The target is a PAAR domain-containing protein from Psychrobacter, and the sequence used here may be a single domain of it. The site lies mostly on strands, with some adjoining loop, and pairs a largely nonpolar surface with a cluster of lysines. The binder is a nanobody (VHH).

Target sequence: MAAYITVGAKTSHGGTVISGSPHTTHNGIPVARRGDKVICKKCKKVTTILSGDASFIVDGAPIARGGDVTSCGAKLIASQQSFAESDFDVMGVEQAAPLQFPKATL

Starting nanobody: EVQLVESGGGLVQPGGSLRLSCTASGMVYSYAIMGWYRQAPGNQRELAATIIGRTVPQYADSVKGRFTISRDKNTVYLQMNSLKPEDTAVYYCHLLNVTRNGDVVEYWGQGTQVTVSS

Here is the predicted structure of the unmutated complex.
Amino acid sequence: MAAYITVGAKTSHGGTVISGSPHTTHNGIPVARRGDKVICKKCKKVTTILSGDASFIVDGAPIARGGDVTSCGAKLIASQQSFAESDFDVMGVEQAAPLQFPKATL
Amino acid sequence: EVQLVESGGGLVQPGGSLRLSCTASGMVYSYAIMGWYRQAPGNQRELAATIIGRTVPQYADSVKGRFTISRDKNTVYLQMNSLKPEDTAVYYCHLLNVTRNGDVVEYWGQGTQVTVSS
Repeated sequence: MAAYITVGAKTSHGGTVISGSPHTTHNGIPVARRGDKVICKKCKKVTTILSGDASFIVDGAPIARGGDVTSCGAKLIASQQSFAESDFDVMGVEQAAPLQFPKATL
Repeated sequence: EVQLVESGGGLVQPGGSLRLSCTASGMVYSYAIMGWYRQAPGNQRELAATIIGRTVPQYADSVKGRFTISRDKNTVYLQMNSLKPEDTAVYYCHLLNVTRNGDVVEYWGQGTQVTVSS
């Protein structure tokens, strides 16, 4: 079972995930996706998460997992166990009721 | 160019509290990483707490539940409660900033001494 990534997760380069879903959180922490940004201290650049779980779309992009790669070649390190869909909260001005995670596309 | 100005260190008895602050001059990226590292004599500098952007804190296990990090604009604060002698160290403000070109630039404060002694 894949371990999903939130803001603050580390990479194999010692980098830190700094962006995530504006609406979907785990314990109040934004969930990261393909396309989210990482500060890579080793490479001295903001880098981008390039891969994710295509079966689990969050705000239009696949959710990022432990082992997914960034644009500088670093790999995301999950600090938490895998998540169930019920472990995520959706926030935002568009939410009138709790949303389920999308199954394939948004 | 960014400069970091720290304050709030000092001598306190065990169980006491201190509040550190650090203000960054210049432009700080809204998702920059700010925080505090500490170094006791004879030890390596270690993370105490960081805050990613303005809302996502992270703490070393040794300080969880006792320290609280927060950020207001360009100022980061570390509220240190229930202080123990092992918290004695020089505390350094730390910033990982991002330029408009996407370059990451690291800044350190001068350090402020915290001493917890009976």

All structures and outcomes here are predictions from a modelled interface, not measurements. Residues are numbered sequentially along each chain, not by an antibody scheme, and every mutation is in the binder.

At the start, I33 in CDR1 rests on target T16, I18 and I39. In CDR2, I52 and V56 cover the area around target V7, and Q58 hydrogen bonds to the backbone of target G8. CDR3 lies across target I39 and V46, makes backbone hydrogen bonds with target K44 and V46, and forms salt bridges with target K41 and K45. Each variant is compared with its parent, the best design up to that point.

The first variant combines Y31->L in CDR1 with L96->Y, N101->D and V104->L in CDR3. In the parent, Y31 grazes target I18 and I39, L96 rests on target I39, and N101 brushes target K45. V104 sits against target I39, K44 and K45, with a backbone hydrogen bond to K44. The set is predicted to be strongly unfavorable for binding. L31 settles on target I18, but Y96 meets target K41 instead of I39, L104 loses target K45, and binder E106 loses its salt bridge to target K41. Larger side chains may crowd the lysine cluster, though no single mutation can be blamed.

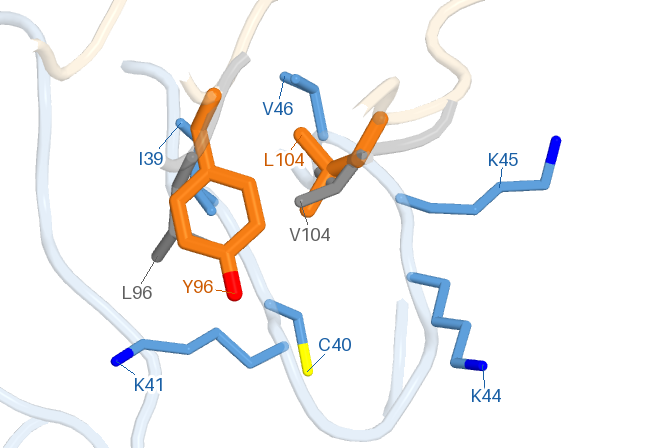
V104->L and L96->Y near target I39, K41, K44 and K45, with old side chains in gray, new ones in orange and target residues in blue. Only one of the repeated predictions is pictured each time, with dashes for its possible hydrogen bonds; the discussion ignores those that don't recur across predictions.

The next variant carries A32->T, I52->H, L96->S and G102->Q, spanning all three CDRs. A32 skims target I39 and L96 leans on it, I52 covers target V7, G8, T16 and I18, and G102 pairs with the backbone of target V46. Compared with the parent, these mutations are predicted to reduce affinity sharply. No reliable bound arrangement emerges, so new contacts cannot be read. Making two nonpolar contact residues polar is a plausible cause.

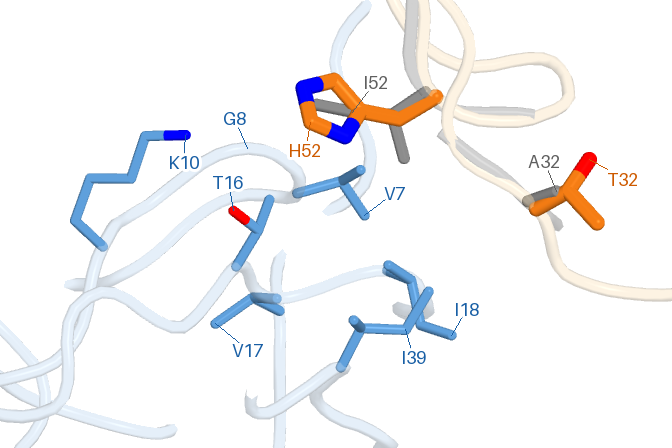
I52->H and A32->T laid onto the parent's pose, near target V7, T16, I18 and I39.

Y31->D alone replaces the CDR1 tyrosine that grazes target I18 and I39. The complex is expected to form about as readily, and the parent stays. D31 has the same marginal contacts, which suggests that the aromatic ring contributes little.

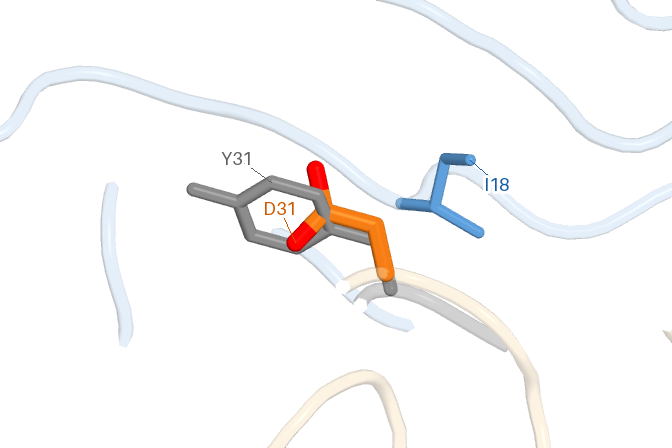
Y31->D beside target I18.

I52->L changes the branching of the CDR2 side chain that covers target V7, G8, T16 and I18. It is computed to be highly unfavorable for binding. L52 keeps target V7, G8 and T16 but loses I18. Since the two side chains match in size and are both nonpolar, the fit probably depends on isoleucine's shape, with its branch close to the backbone.

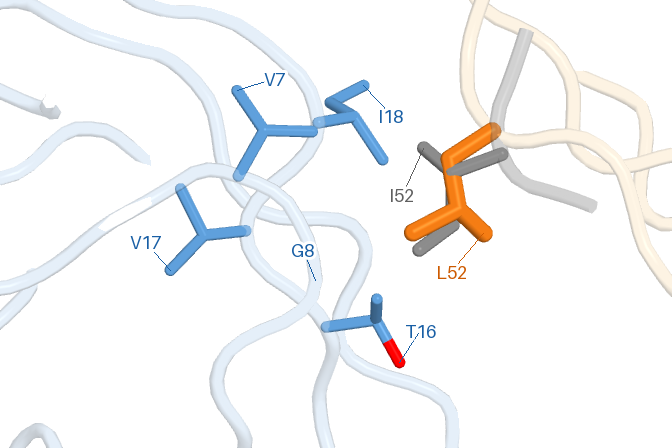
I52->L among target V7, G8, T16 and I18.

Y31->L, now on its own, revisits the tyrosine at the fringe of target I18 and I39. It is predicted to enhance affinity, and this variant becomes the parent. L31 makes a full contact with target I18, likely because leucine nests against that aliphatic side chain better than tyrosine or aspartate does. The first variant's loss therefore seems to lie with its CDR3 mutations.

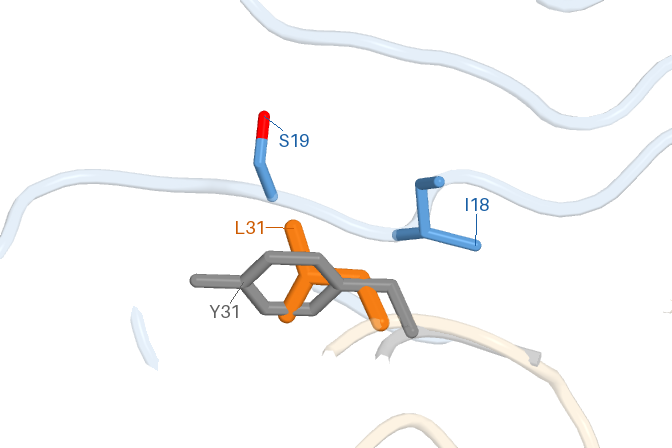
Y31->L next to target I18 and S19.

On this parent, Y29->S in CDR1 joins L96->I, V98->L and E106->D in CDR3. Y29 lightly touches target I18 and K37, L96 now only skims target I39 and K41, V98 rests on target I39 and V46, and E106 pairs with target K41. With these mutations, the modelled complex forms less readily. I96 lies against target I39 and L98 keeps valine's partners, while S29 and D106 make no lasting contact. Aspartate may be too short to reach the lysine from position 106, but that effect is not isolated.

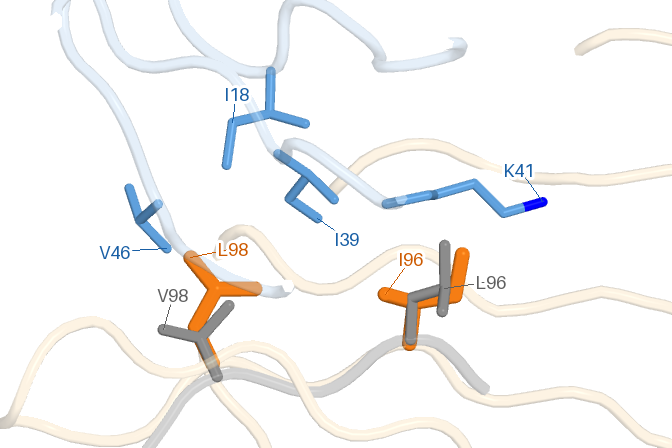
V98->L and L96->I with target I18, I39, K41 and V46.

G102->L adds a side chain where CDR3 hydrogen bonds to the backbone of target V46. It is predicted to be neutral for binding and is not adopted here. L102 keeps the bond and leans on target V46, and binder N101 gains a backbone hydrogen bond to target K45. These added contacts bring no evident benefit.

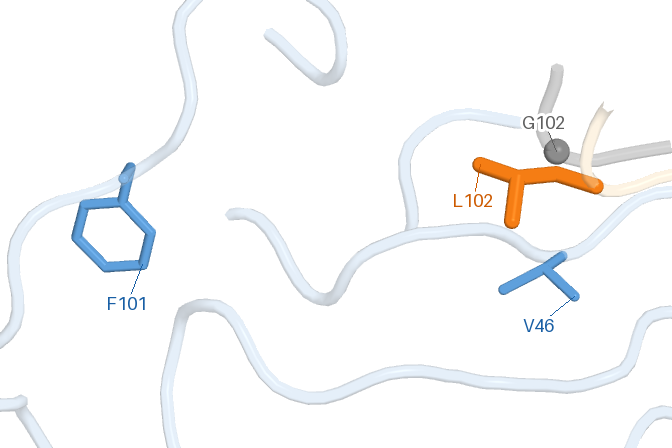
G102->L near target V46 and target F101.

Another variant groups R54->Y in CDR2 with L96->D, R100->L and G102->L in CDR3. Neither arginine has a stable target contact, L96 skims target I39 and K41, and G102 has its backbone bond to target V46. Relative to the parent, the combination is predicted to raise affinity, and all four mutations are carried forward. D96 lies against target K41 and forms a salt bridge with it, L102 keeps the backbone bond and rests on target V46, and Y54 and L100 stay uninvolved. The new charge pair is the likeliest reason, since G102->L alone is neutral. Removing two arginines may also ease the approach to a lysine-rich site, and the effects cannot be separated.

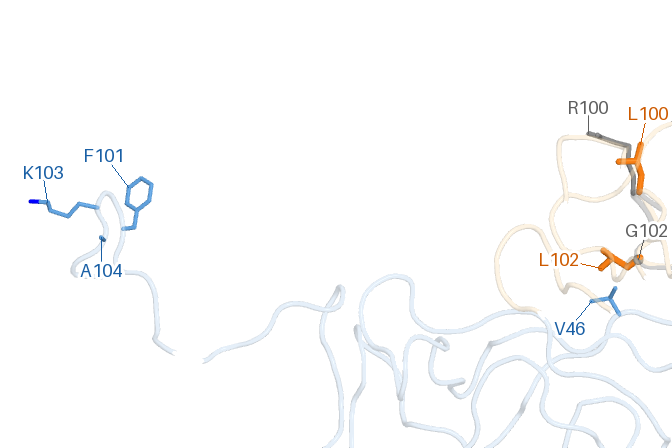
G102->L and R100->L with target residues V46, F101, K103 and A104.

V56->Q puts an amide in place of the CDR2 valine that rests on target V7. The complex is predicted to form far less readily. The binder has no dependable placement, so the reason is uncertain, but a longer, polar side chain probably suits this small hydrophobic contact poorly.

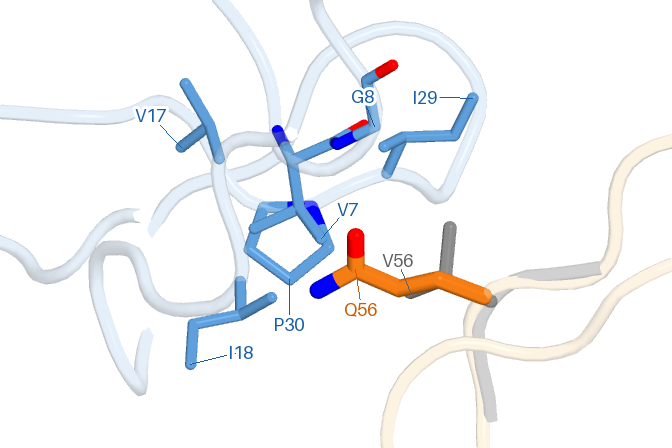
V56->Q laid onto the parent's pose, near target V7, G8, I29 and P30.

Y29->S and A32->S in CDR1 come next, with D96->E and V98->I in CDR3. Y29 brushes target I18, A32 has no steady partner, D96 pairs with target K41, and V98 touches target I39 and V46. Together they are computed to be unfavorable for binding. The serines do not engage the target, I98 keeps the same partners, and E96 lies on target I39 without the salt bridge. Charge alone may be insufficient at 96, with the longer glutamate misplacing its carboxylate, although the other mutations could contribute.

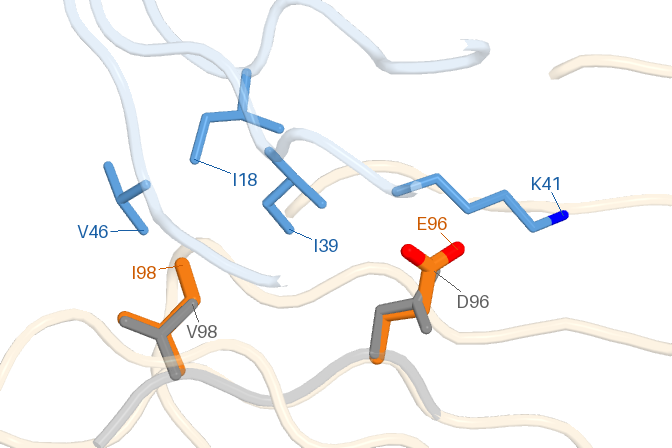
V98->I and D96->E with target I18, I39, K41 and V46.

L102->D puts an acid in place of the CDR3 leucine that leans on target V46 and bonds to its backbone. It is expected to preserve affinity, and the parent is kept. D102 retains both interactions, and binder N101 gains a backbone hydrogen bond to target K45. The main chain seems to matter more here than the side chain.

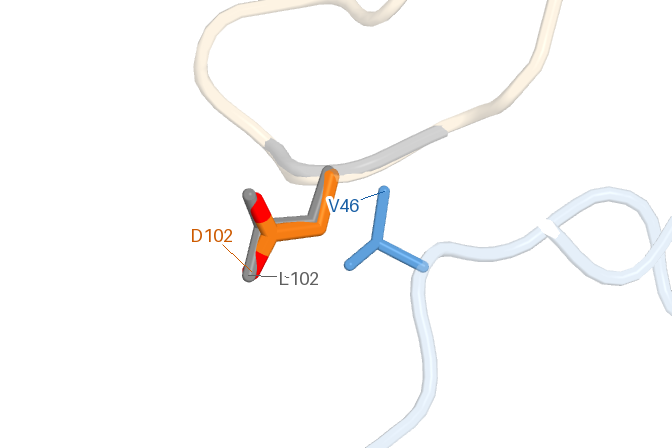
L102->D beside target V46.

D96->F, N101->I, L102->R and D103->N all fall in CDR3. In the parent, D96 and D103 form salt bridges with target K41 and K45 respectively, N101 grazes target K45, and L102 holds to target V46. Upon these mutations, the modelled complex forms much less readily. The binder shifts, leaving F96, R102 and N103 without stable contacts and I101 just reaching target P22. Binder E106 also loses target K41. Removing two acids while adding an arginine likely undoes the charge match with the lysines.

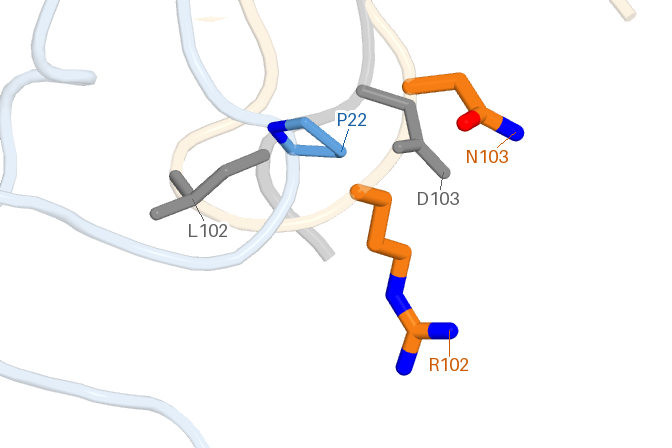
L102->R and D103->N with target P22, the parent laid onto the variant's pose.

L102->E places a longer acid at the position that touches target V46 and pairs with its backbone. The mutation is neutral for predicted binding, so leucine stays. E102 keeps both contacts, and binder N101 again gains a backbone bond to target K45. The acid finds no salt bridge, which may be why its charge adds nothing.

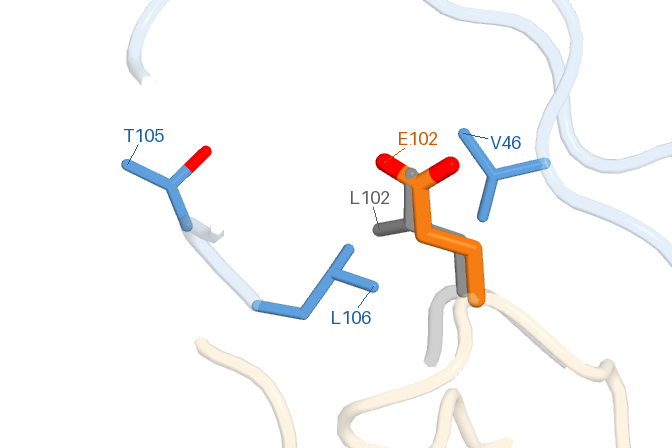
L102->E near target V46, T105 and L106.

L102->W swaps the same leucine, lying on target V46, for a large aromatic residue. It is predicted to maintain the parent's affinity and is not carried forward. W102 keeps the backbone bond and contacts target K37 as well as V46. There appears to be room for bulk here, but little reward for it.

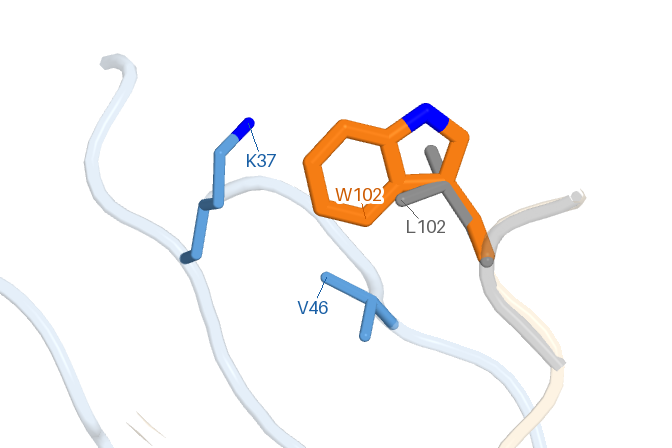
L102->W with target K37 and V46.

L31->T makes the CDR1 residue on target I18 smaller and more polar. The complex is expected to form less readily. T31 still sits against target I18, so no lost partner explains the result. Threonine presumably offers less nonpolar surface than leucine.

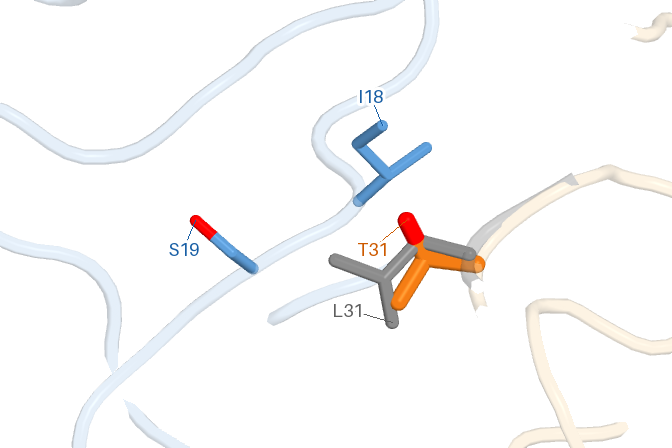
L31->T next to target I18 and S19.

L31->M is combined with L102->S, D103->S and V104->Q. In the parent, L31 rests on target I18, L102 holds to target V46, D103 pairs with target K45, and V104 sits against target I39, K44 and K45. The set is predicted to be very unfavorable for binding. No trustworthy pose is obtained. Since position 102 tolerates varied side chains, the removed acid at 103 and the polar residue at 104 are likelier causes, though M31 may share the cost.

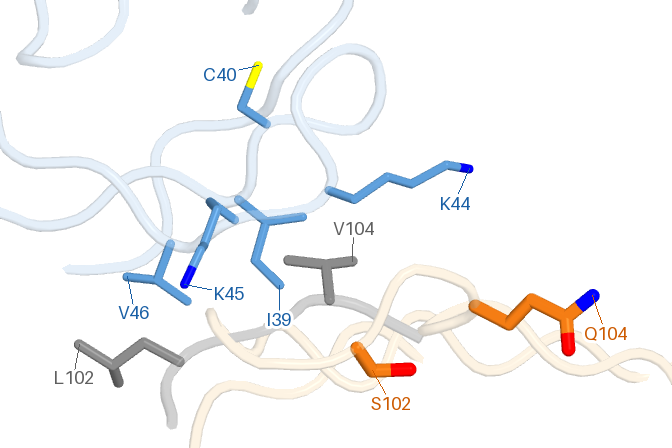
V104->Q and L102->S laid onto the parent's pose, near target I39, K44, K45 and V46.

The best design overall carries Y31->L, R54->Y, L96->D, R100->L and G102->L. It is predicted to bind far better than the starting nanobody, and its interface is modelled with confidence.

Final nanobody: EVQLVESGGGLVQPGGSLRLSCTASGMVYSLAIMGWYRQAPGNQRELAATIIGYTVPQYADSVKGRFTISRDKNTVYLQMNSLKPEDTAVYYCHLDNVTLNLDVVEYWGQGTQVTVSS

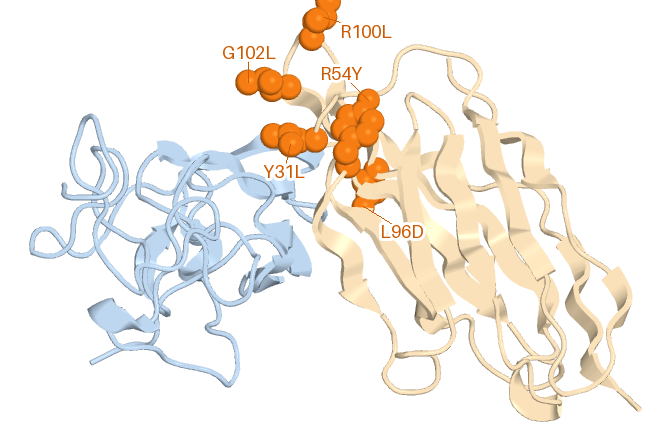
The final complex, with the target in pale blue, the binder in pale orange and side chains that differ from the start as orange spheres.

On the nonpolar part of this site, the predictions favor closely fitted aliphatic side chains: binder L31 on target I18, I33 across target T16, I18 and I39, I52 on target V7 and I18, and V56 on target V7. Single mutations support the choices at 31, 52 and 56. The roles of binder I33, and of Q58 with its hydrogen bond to target G8, rest on modelled contacts alone.

At the lysine cluster, they favor an acidic CDR3, with binder D96 and E106 paired to target K41 and D103 to target K45. Binder V98 and V104 supply compact contacts around target I39, while the backbone at 102 and 104 bonds to target V46 and K44. These side-chain preferences come from combined mutations and are less certain. Binder position 102 is permissive, accepting glycine, leucine, either acid or tryptophan about equally.

The predictions argue against polar replacements for the binder's aliphatic contacts, bulky aromatics at 96, and removing the CDR3 acids. Even conservative swaps deserve caution: leucine at 52 is costly by itself, and variants that alter the length of the acid at 96 or 106 lose that residue's modelled salt bridge.